Q: What is the target, and where does the binder sit?

A: It is a Bradyrhizobium protein containing an RNA polymerase alpha subunit C-terminal domain. The binder, a nanobody, covers helices and loops that mix hydrophobic and charged side chains. All structures and binding effects here are computed, not measured.

Q: Here is the target: MSELEPTPELPDKTPTREIRLPTRIKNVLFAAGLKTVGEVRETSDEALLSFPDFGKASVAHLRETLGPGKKPA

And the starting nanobody: QVQLVESGGALVQPGGSLRLSCAASGRTFSIKSMRWYRQAPGKEREWVAAINSSEGDTLYEDSVKGRFTISRDDARNTVYLQMNSLKPEDTAVYYCAALKLDSSGILVYWGQGTQVTVSS

A model of the two together, with the target as the first chain:
């Protein structure tokens, strides 16, 4: 199955299912209702930290690979 | 804005069952998912289950798989947590949460909690 490398340049409409991320992380994002890269970028750090197994390191990794959140504090 | 109200918490014997409800009101059309968390005395709040608003996909914390079921009733804007085979370790305040699109981004909103006590 062909997957896209996560980069900050991916269009916001890019489906999260098509990105090369660990399956556990994709399942968490999908159950959260975050179906596009744009939605992940718009999700606050507080909300991401509330997700199962999402700690500061996981949030930081996500921001490094998909780019900083669209509404930083 | 969205308001979340949990109900159904009670004292129950080990092996028993209980159904929790979380009613959402206000601006519910932009909710991305509904979630259950719990917090036992002296512990950090932990995630239990989630259901997304679109396809109804679910995810469960490992210790509750096979015992707990999250579901939703869109007509009532309500999410349920059916808890079977309850154990003393399930004793906690259970919180409902919503992940919702707002003007400042996709944010998490919390209910006030409902107490579940499983007493041997």
């Amino acid at each position: 199955m062909s997957e896209l490398e996560p980069t900050p340049e991916l269009p916001d409409k890019t489906p999260t299912r098509e990105i090369r991320l660990p399956t556990r992380i994709k399942n968490v994002l999908f159950a959260a209702g975050l179906k596009t890269v744009g939605e992940v970028r718009e999700t606050s750090d507080e909300a991401l930290l509330s997700f199962p197994d999402f700690g500061k390191a996981s949030v930081a990794h996500l921001r490094e690979t998909l780019g900083p959140g669209k509404k930083p504090a | 804005q969205v308001q979340l109200v949990e109900s159904g918490g009670a004292l129950v014997q080990p092996g028993g069952s209980l159904r929790l409800s979380c009613a959402a009101s206000g601006r519910t059309f932009s909710i991305k998912s509904m979630r259950w968390y719990r917090q036992a005395p002296g512990k950090e709040r932990e995630w239990v289950a989630a259901i997304n608003s679109s396809e109804g996909d679910t995810l469960y914390e490992d210790s509750v798989k096979g015992r707990f079921t999250i579901s939703r009733d869109d007509a009532r804007n309500t999410v349920y947590l059916q808890m079977n085979s309850l154990k003393p370790e399930d004793t906690a305040v259970y919180y409902c949460a919503a992940l919702k699109l707002d003007s400042s981004g996709i944010l998490v909103y919390w209910g006030q909690g409902t107490q579940v006590t499983v007493s041997s």

Both are numbered sequentially, without an antibody scheme. The binder's Leu59, in CDR2, rests against target Val28 and Ala31. How does Leu59 to Tyr stack up against the start?

A: Behind it in predicted binding. Tyr59 finds no steady contact, and although binder Arg35 gains a hydrogen bond, contacts elsewhere disappear. The ring probably fits this spot less well than leucine.

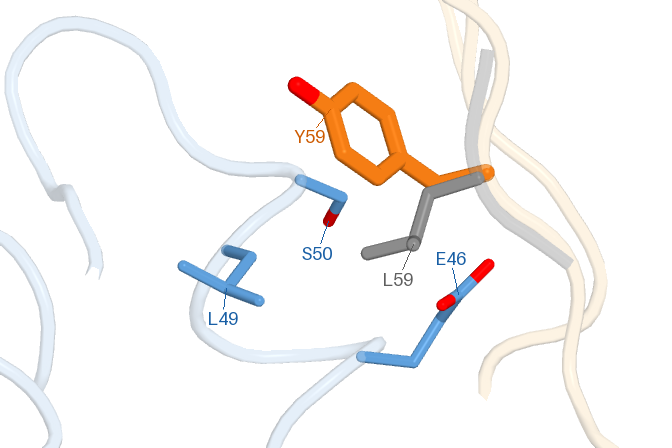
Leu59 to Tyr, old side chain gray and new orange, overlaid in the new pose with target Glu46, Leu49 and Ser50 in blue. Dashes in these pictures mark polar contacts in a single prediction; some don't hold up in repeat predictions, and the text doesn't count them.

Q: Arg35, in CDR1, lies against target Phe51. Does Arg35 to Ser make the binder stick better?

A: No, predicted binding is far worse, and no reliable pose emerges. Serine is probably too short to cover Phe51.

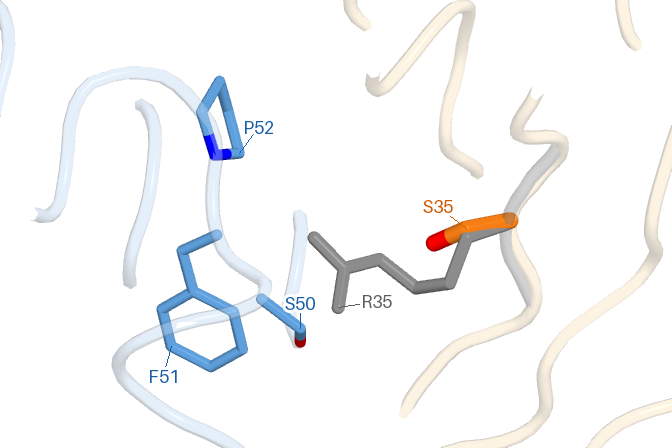
Arg35 to Ser, overlaid on the earlier pose near target Ser50, Phe51 and Pro52.

Q: Asn52, in CDR2, touches target Ala31 and hydrogen-bonds with the backbone there and at Phe30. Would Asn52 to Trp destabilise the complex?

A: Yes, severely, by prediction. The binder's placement becomes uncertain; the bulky indole may disrupt that close backbone pairing.

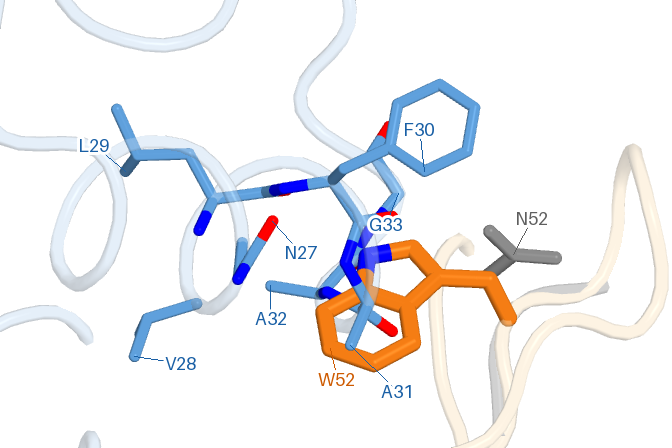
Asn52 to Trp, overlaid on the earlier pose near target Phe30 and Ala31.

Q: Leu99, in CDR3, nestles among target Ala32, Leu34 and Phe51. Does Leu99 to Ile hold the target more firmly?

A: No, far less firmly in the model, with no dependable pose. Both residues are hydrophobic, so branching nearer the backbone may be the problem.

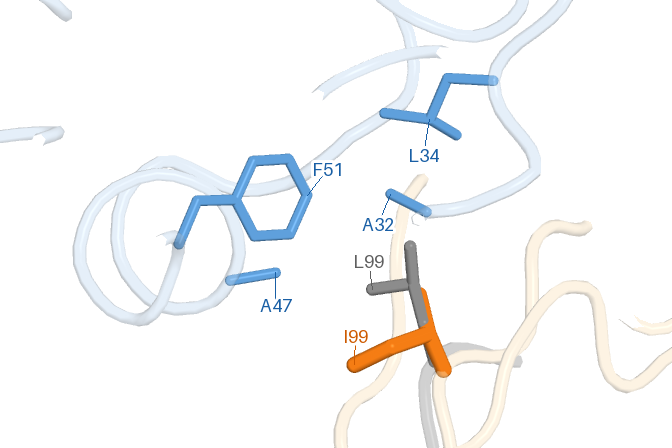
Leu99 to Ile, overlaid on the earlier pose near target Ala32, Leu34 and Phe51.

Q: Ser33, in CDR1, touches target Ala32 and hydrogen-bonds to its backbone. How does Ser33 to Thr compare with the start?

A: It is predicted to fall far behind, with no clear docking position. The hydroxyl remains, which suggests there is little room for an extra methyl.

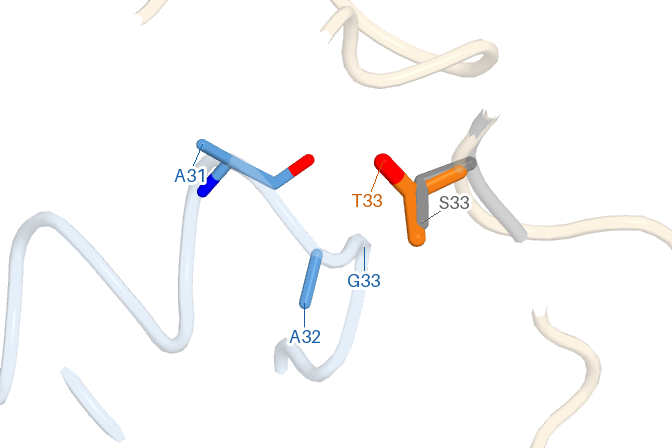
Ser33 to Thr, overlaid on the earlier pose near target Ala32.

Q: Ile106, in CDR3, contacts target Leu34, Glu39, Glu42 and Thr43, and pairs backbones with Glu42 and Ser44. Does Ile106 to Lys improve binding?

A: No, computed binding is much worse, and the pose is unresolved. Despite the acidic neighbours, this position seems to need branched hydrophobic bulk.

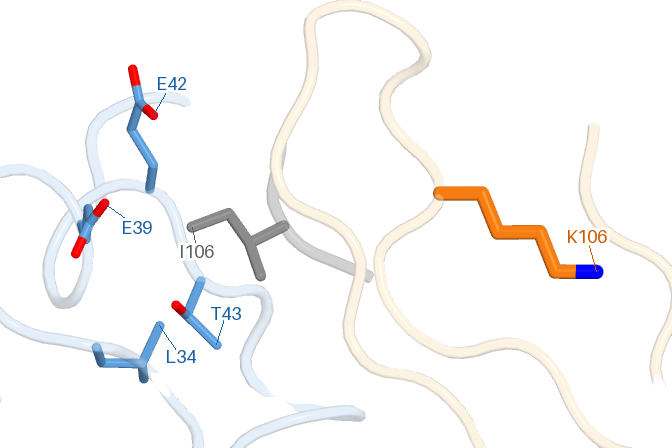
Ile106 to Lys, overlaid on the earlier pose near target Leu34, Glu39, Glu42 and Thr43.

Q: Back at the serine bonded to target Ala32, would you expect Ser33 to Gln to destabilise the complex?

A: Yes, a large loss of stability is predicted. No trustworthy pose shows why, but as with threonine, size is the likely obstacle.

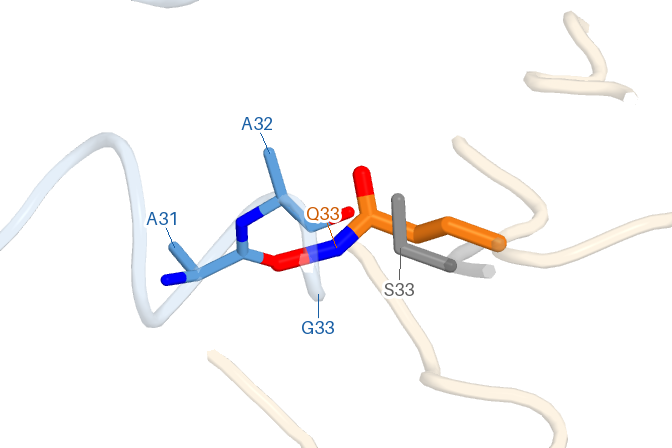
Ser33 to Gln, with target Ala31, Ala32 and Gly33.

Q: Does swapping binder Arg35 to Phe, where it meets target Phe51, give a firmer hold?

A: No, the modelled hold is far weaker and the geometry uncertain. Since neither serine nor a ring substitutes, arginine's flexible reach or its charge may matter.

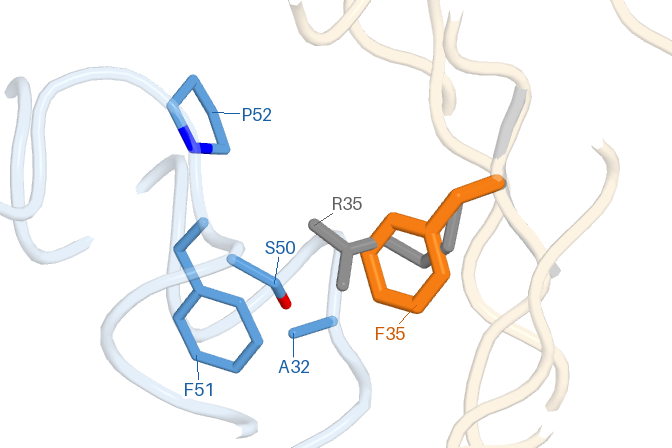
Arg35 to Phe, overlaid on the earlier pose near target Ala32 and Phe51.

Q: Where does binder Asn52 to Phe rank, replacing the residue bonded to target Phe30 and Ala31?

A: Far behind the start in the predictions, without a convincing pose. Phenylalanine is larger and cannot donate the amide's hydrogen bond, and either could be responsible.

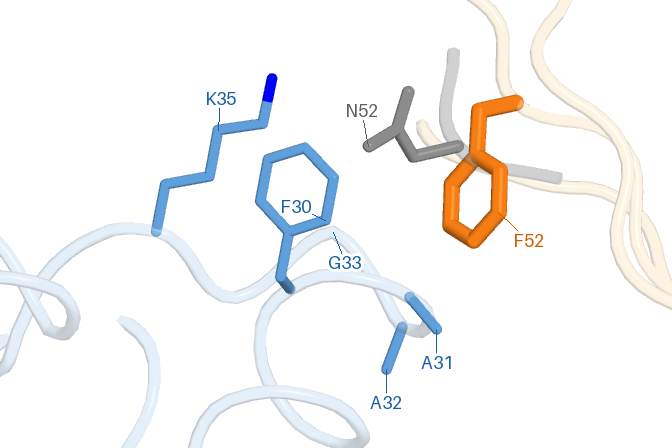
Asn52 to Phe, with target Phe30, Ala31 and Lys35.

Q: Asp57, in CDR2, leans on target Phe30. Does Asp57 to Phe help the binder stick?

A: Yes, predicted binding improves, and the swap is kept. Phe57 covers target Phe30 and Ala31, while binder Glu55 also settles against Phe30. A ring probably suits this nonpolar patch better than a carboxylate.

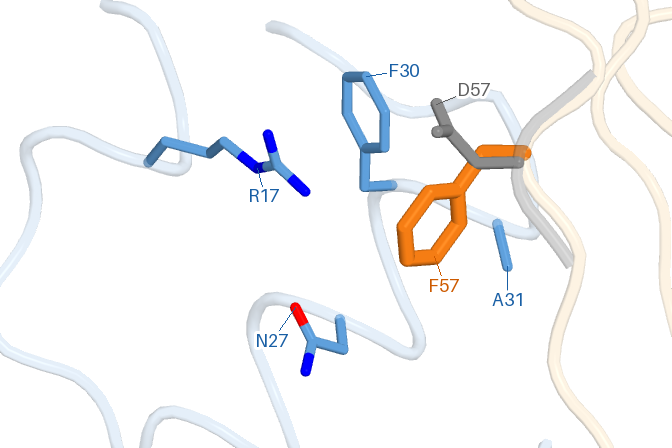
Asp57 to Phe, with target Asn27, Phe30 and Ala31.

Q: Binder Asn52 still bonds to target Phe30 and Ala31. Would Asn52 to Tyr destabilise this new complex?

A: Yes, it is expected to be much less stable, and the binder cannot be placed reliably. Again, a ring seems a poor replacement for the small amide.

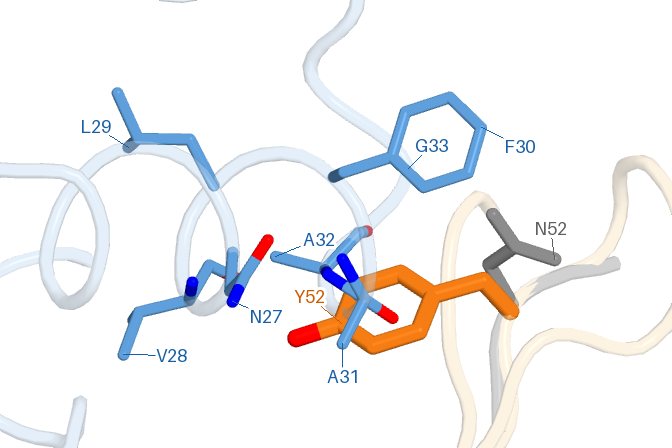
Asn52 to Tyr, overlaid on the earlier pose near target Phe30 and Ala31.

Q: Leu107, in CDR3, only grazes target Ser44 and Ala47. Does Leu107 to Tyr leave the target more firmly bound?

A: Yes, more firmly by prediction, so it is carried forward with Phe57. Tyr107 lies against target Ser44, perhaps because its broad ring spans a gap that leucine leaves.

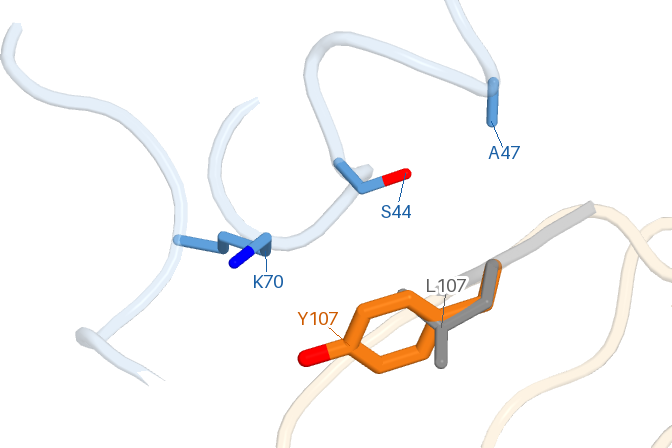
Leu107 to Tyr, with target Ser44, Ala47 and Lys70.

Q: Binder Leu59 now touches target Asn27, Val28 and Ala31. How does Leu59 to Tyr fare against the best design so far?

A: Its computed binding falls behind. Tyr59 keeps Asn27 and Val28 but loses Ala31, while binder Phe57 picks up Asn27. In both settings tyrosine gives up Ala31, which may explain the preference for leucine.

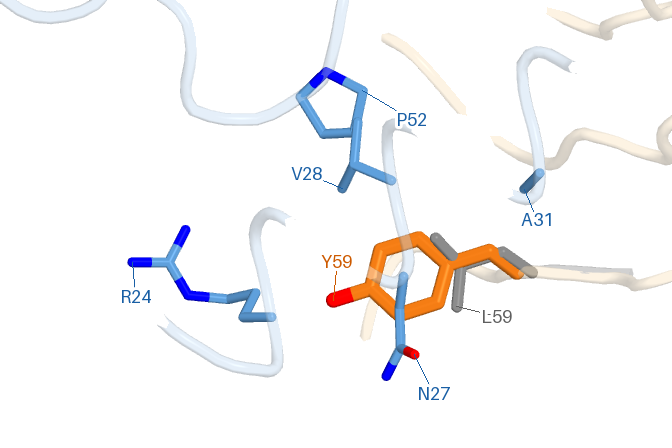
Leu59 to Tyr, with target Asn27, Val28 and Ala31.

Q: Glu55, in CDR2, touches target Phe30 and forms a salt bridge with target Lys35. Does Glu55 to Gly improve binding?

A: No, predicted binding worsens. Glycine has no lasting contact, and framework Trp110 leaves target Ser50. Losing both the charge pair and the packing is the likely cost.

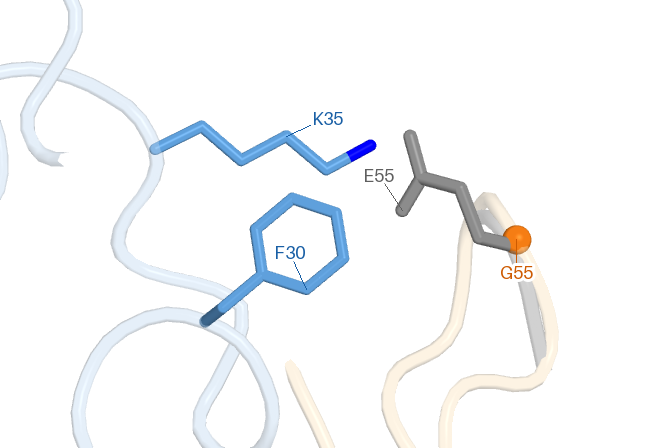
Glu55 to Gly, with target Phe30 and Lys35.

Q: Would binder Ile106 to Ala, amid target Leu34, Glu39, Glu42 and Thr43, destabilise the complex?

A: Yes, greatly, in the model. Alanine touches only Thr43, and its backbone bonds vanish. Binder Leu101 reaches target Glu39, but binder Tyr37, Tyr107 and Val108 all lose contacts. Isoleucine probably anchors the loop.

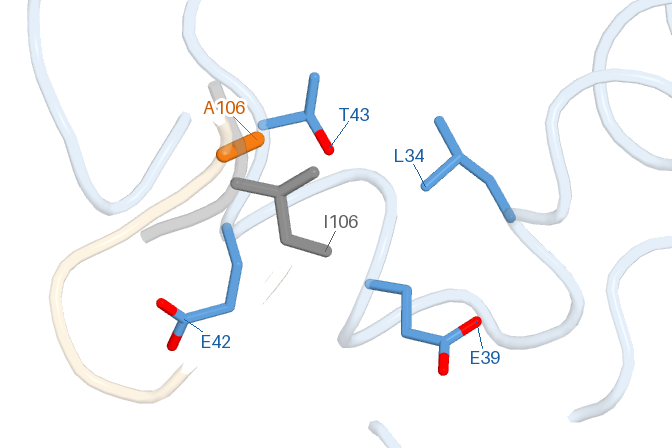
Ile106 to Ala, with target Leu34, Glu39, Glu42 and Thr43.

Q: Binder Tyr107 rests on target Ser44. Does Tyr107 to Asn tighten the hold?

A: No, the predicted hold is about as firm, and tyrosine stays. Asn107 hydrogen-bonds to Ser44, while binder Trp110 loses target Ser50. The polar bond may offset the lost packing.

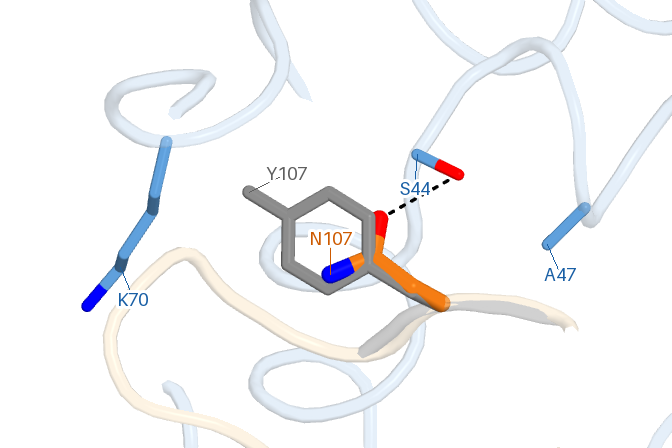
Tyr107 to Asn, with target Ser44, Ala47 and Lys70.

Q: Leu101, in CDR3, has no steady partner on the target. How does Leu101 to Arg stack up against the best design so far?

A: Ahead of it in predicted binding, and the swap is kept. Arg101 forms salt bridges with target Glu39 and Glu42, so its length and positive charge likely account for the gain.

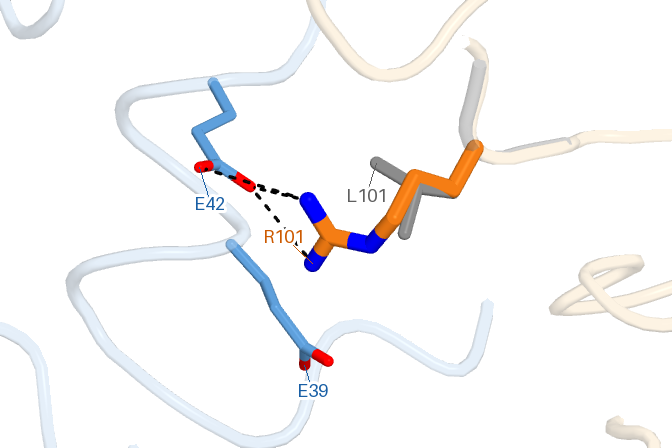
Leu101 to Arg, with target Glu39 and Glu42.

Q: With that arginine in place, binder Asn52 retains its bonds to target Phe30 and Ala31. Does Asn52 to Tyr make this design stick better?

A: No, modelled binding is far worse. Tyr52 touches target Phe30, Ala31, Gly33 and Lys35 and hydrogen-bonds to that lysine, but the bonds to the backbone are gone and binder Glu55 leaves Phe30. Broader contact apparently cannot replace them.

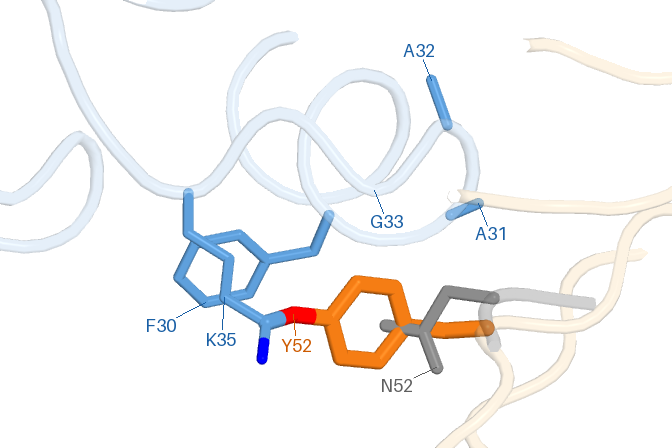
Asn52 to Tyr, with target Phe30, Ala31, Gly33 and Lys35.

Q: Which design is best overall?

A: The one combining Asp57 to Phe, Leu107 to Tyr and Leu101 to Arg, predicted to bind far better than the start. Its sequence is: QVQLVESGGALVQPGGSLRLSCAASGRTFSIKSMRWYRQAPGKEREWVAAINSSEGFTLYEDSVKGRFTISRDDARNTVYLQMNSLKPEDTAVYYCAALKRDSSGIYVYWGQGTQVTVSS

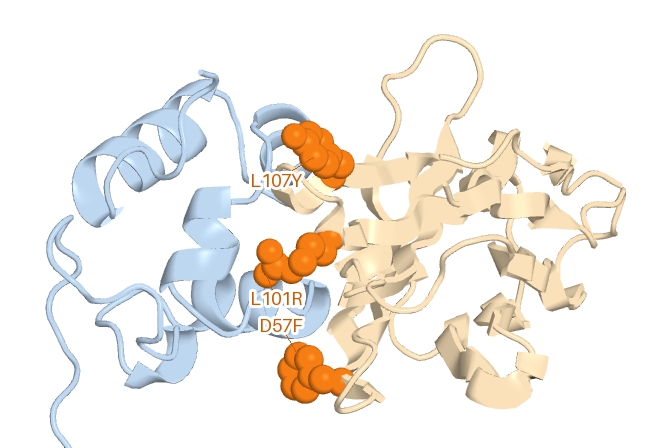
The final complex, target pale blue and binder pale orange, with the changed side chains as orange spheres.

Q: What does this target want from a binder?

A: The predictions favor a closely fitted core: small, polar Ser33 and Asn52 bonding to the target's backbone, Arg35 against target Phe51, and aliphatic Leu59, Leu99 and Ile106 for packing.

Around it, they favor an aromatic at binder position 57 over target Phe30, and complementary charges: Glu55 facing target Lys35, and Arg101 facing target Glu39 and Glu42. At binder position 107, either tyrosine or asparagine serves to engage target Ser44.

They argue against rings at binder positions 35, 52 and 59, enlarging Ser33, trimming Arg35, Glu55 or Ile106, and putting lysine at 106. Even a conservative swap like Leu99 to Ile carries a large predicted cost.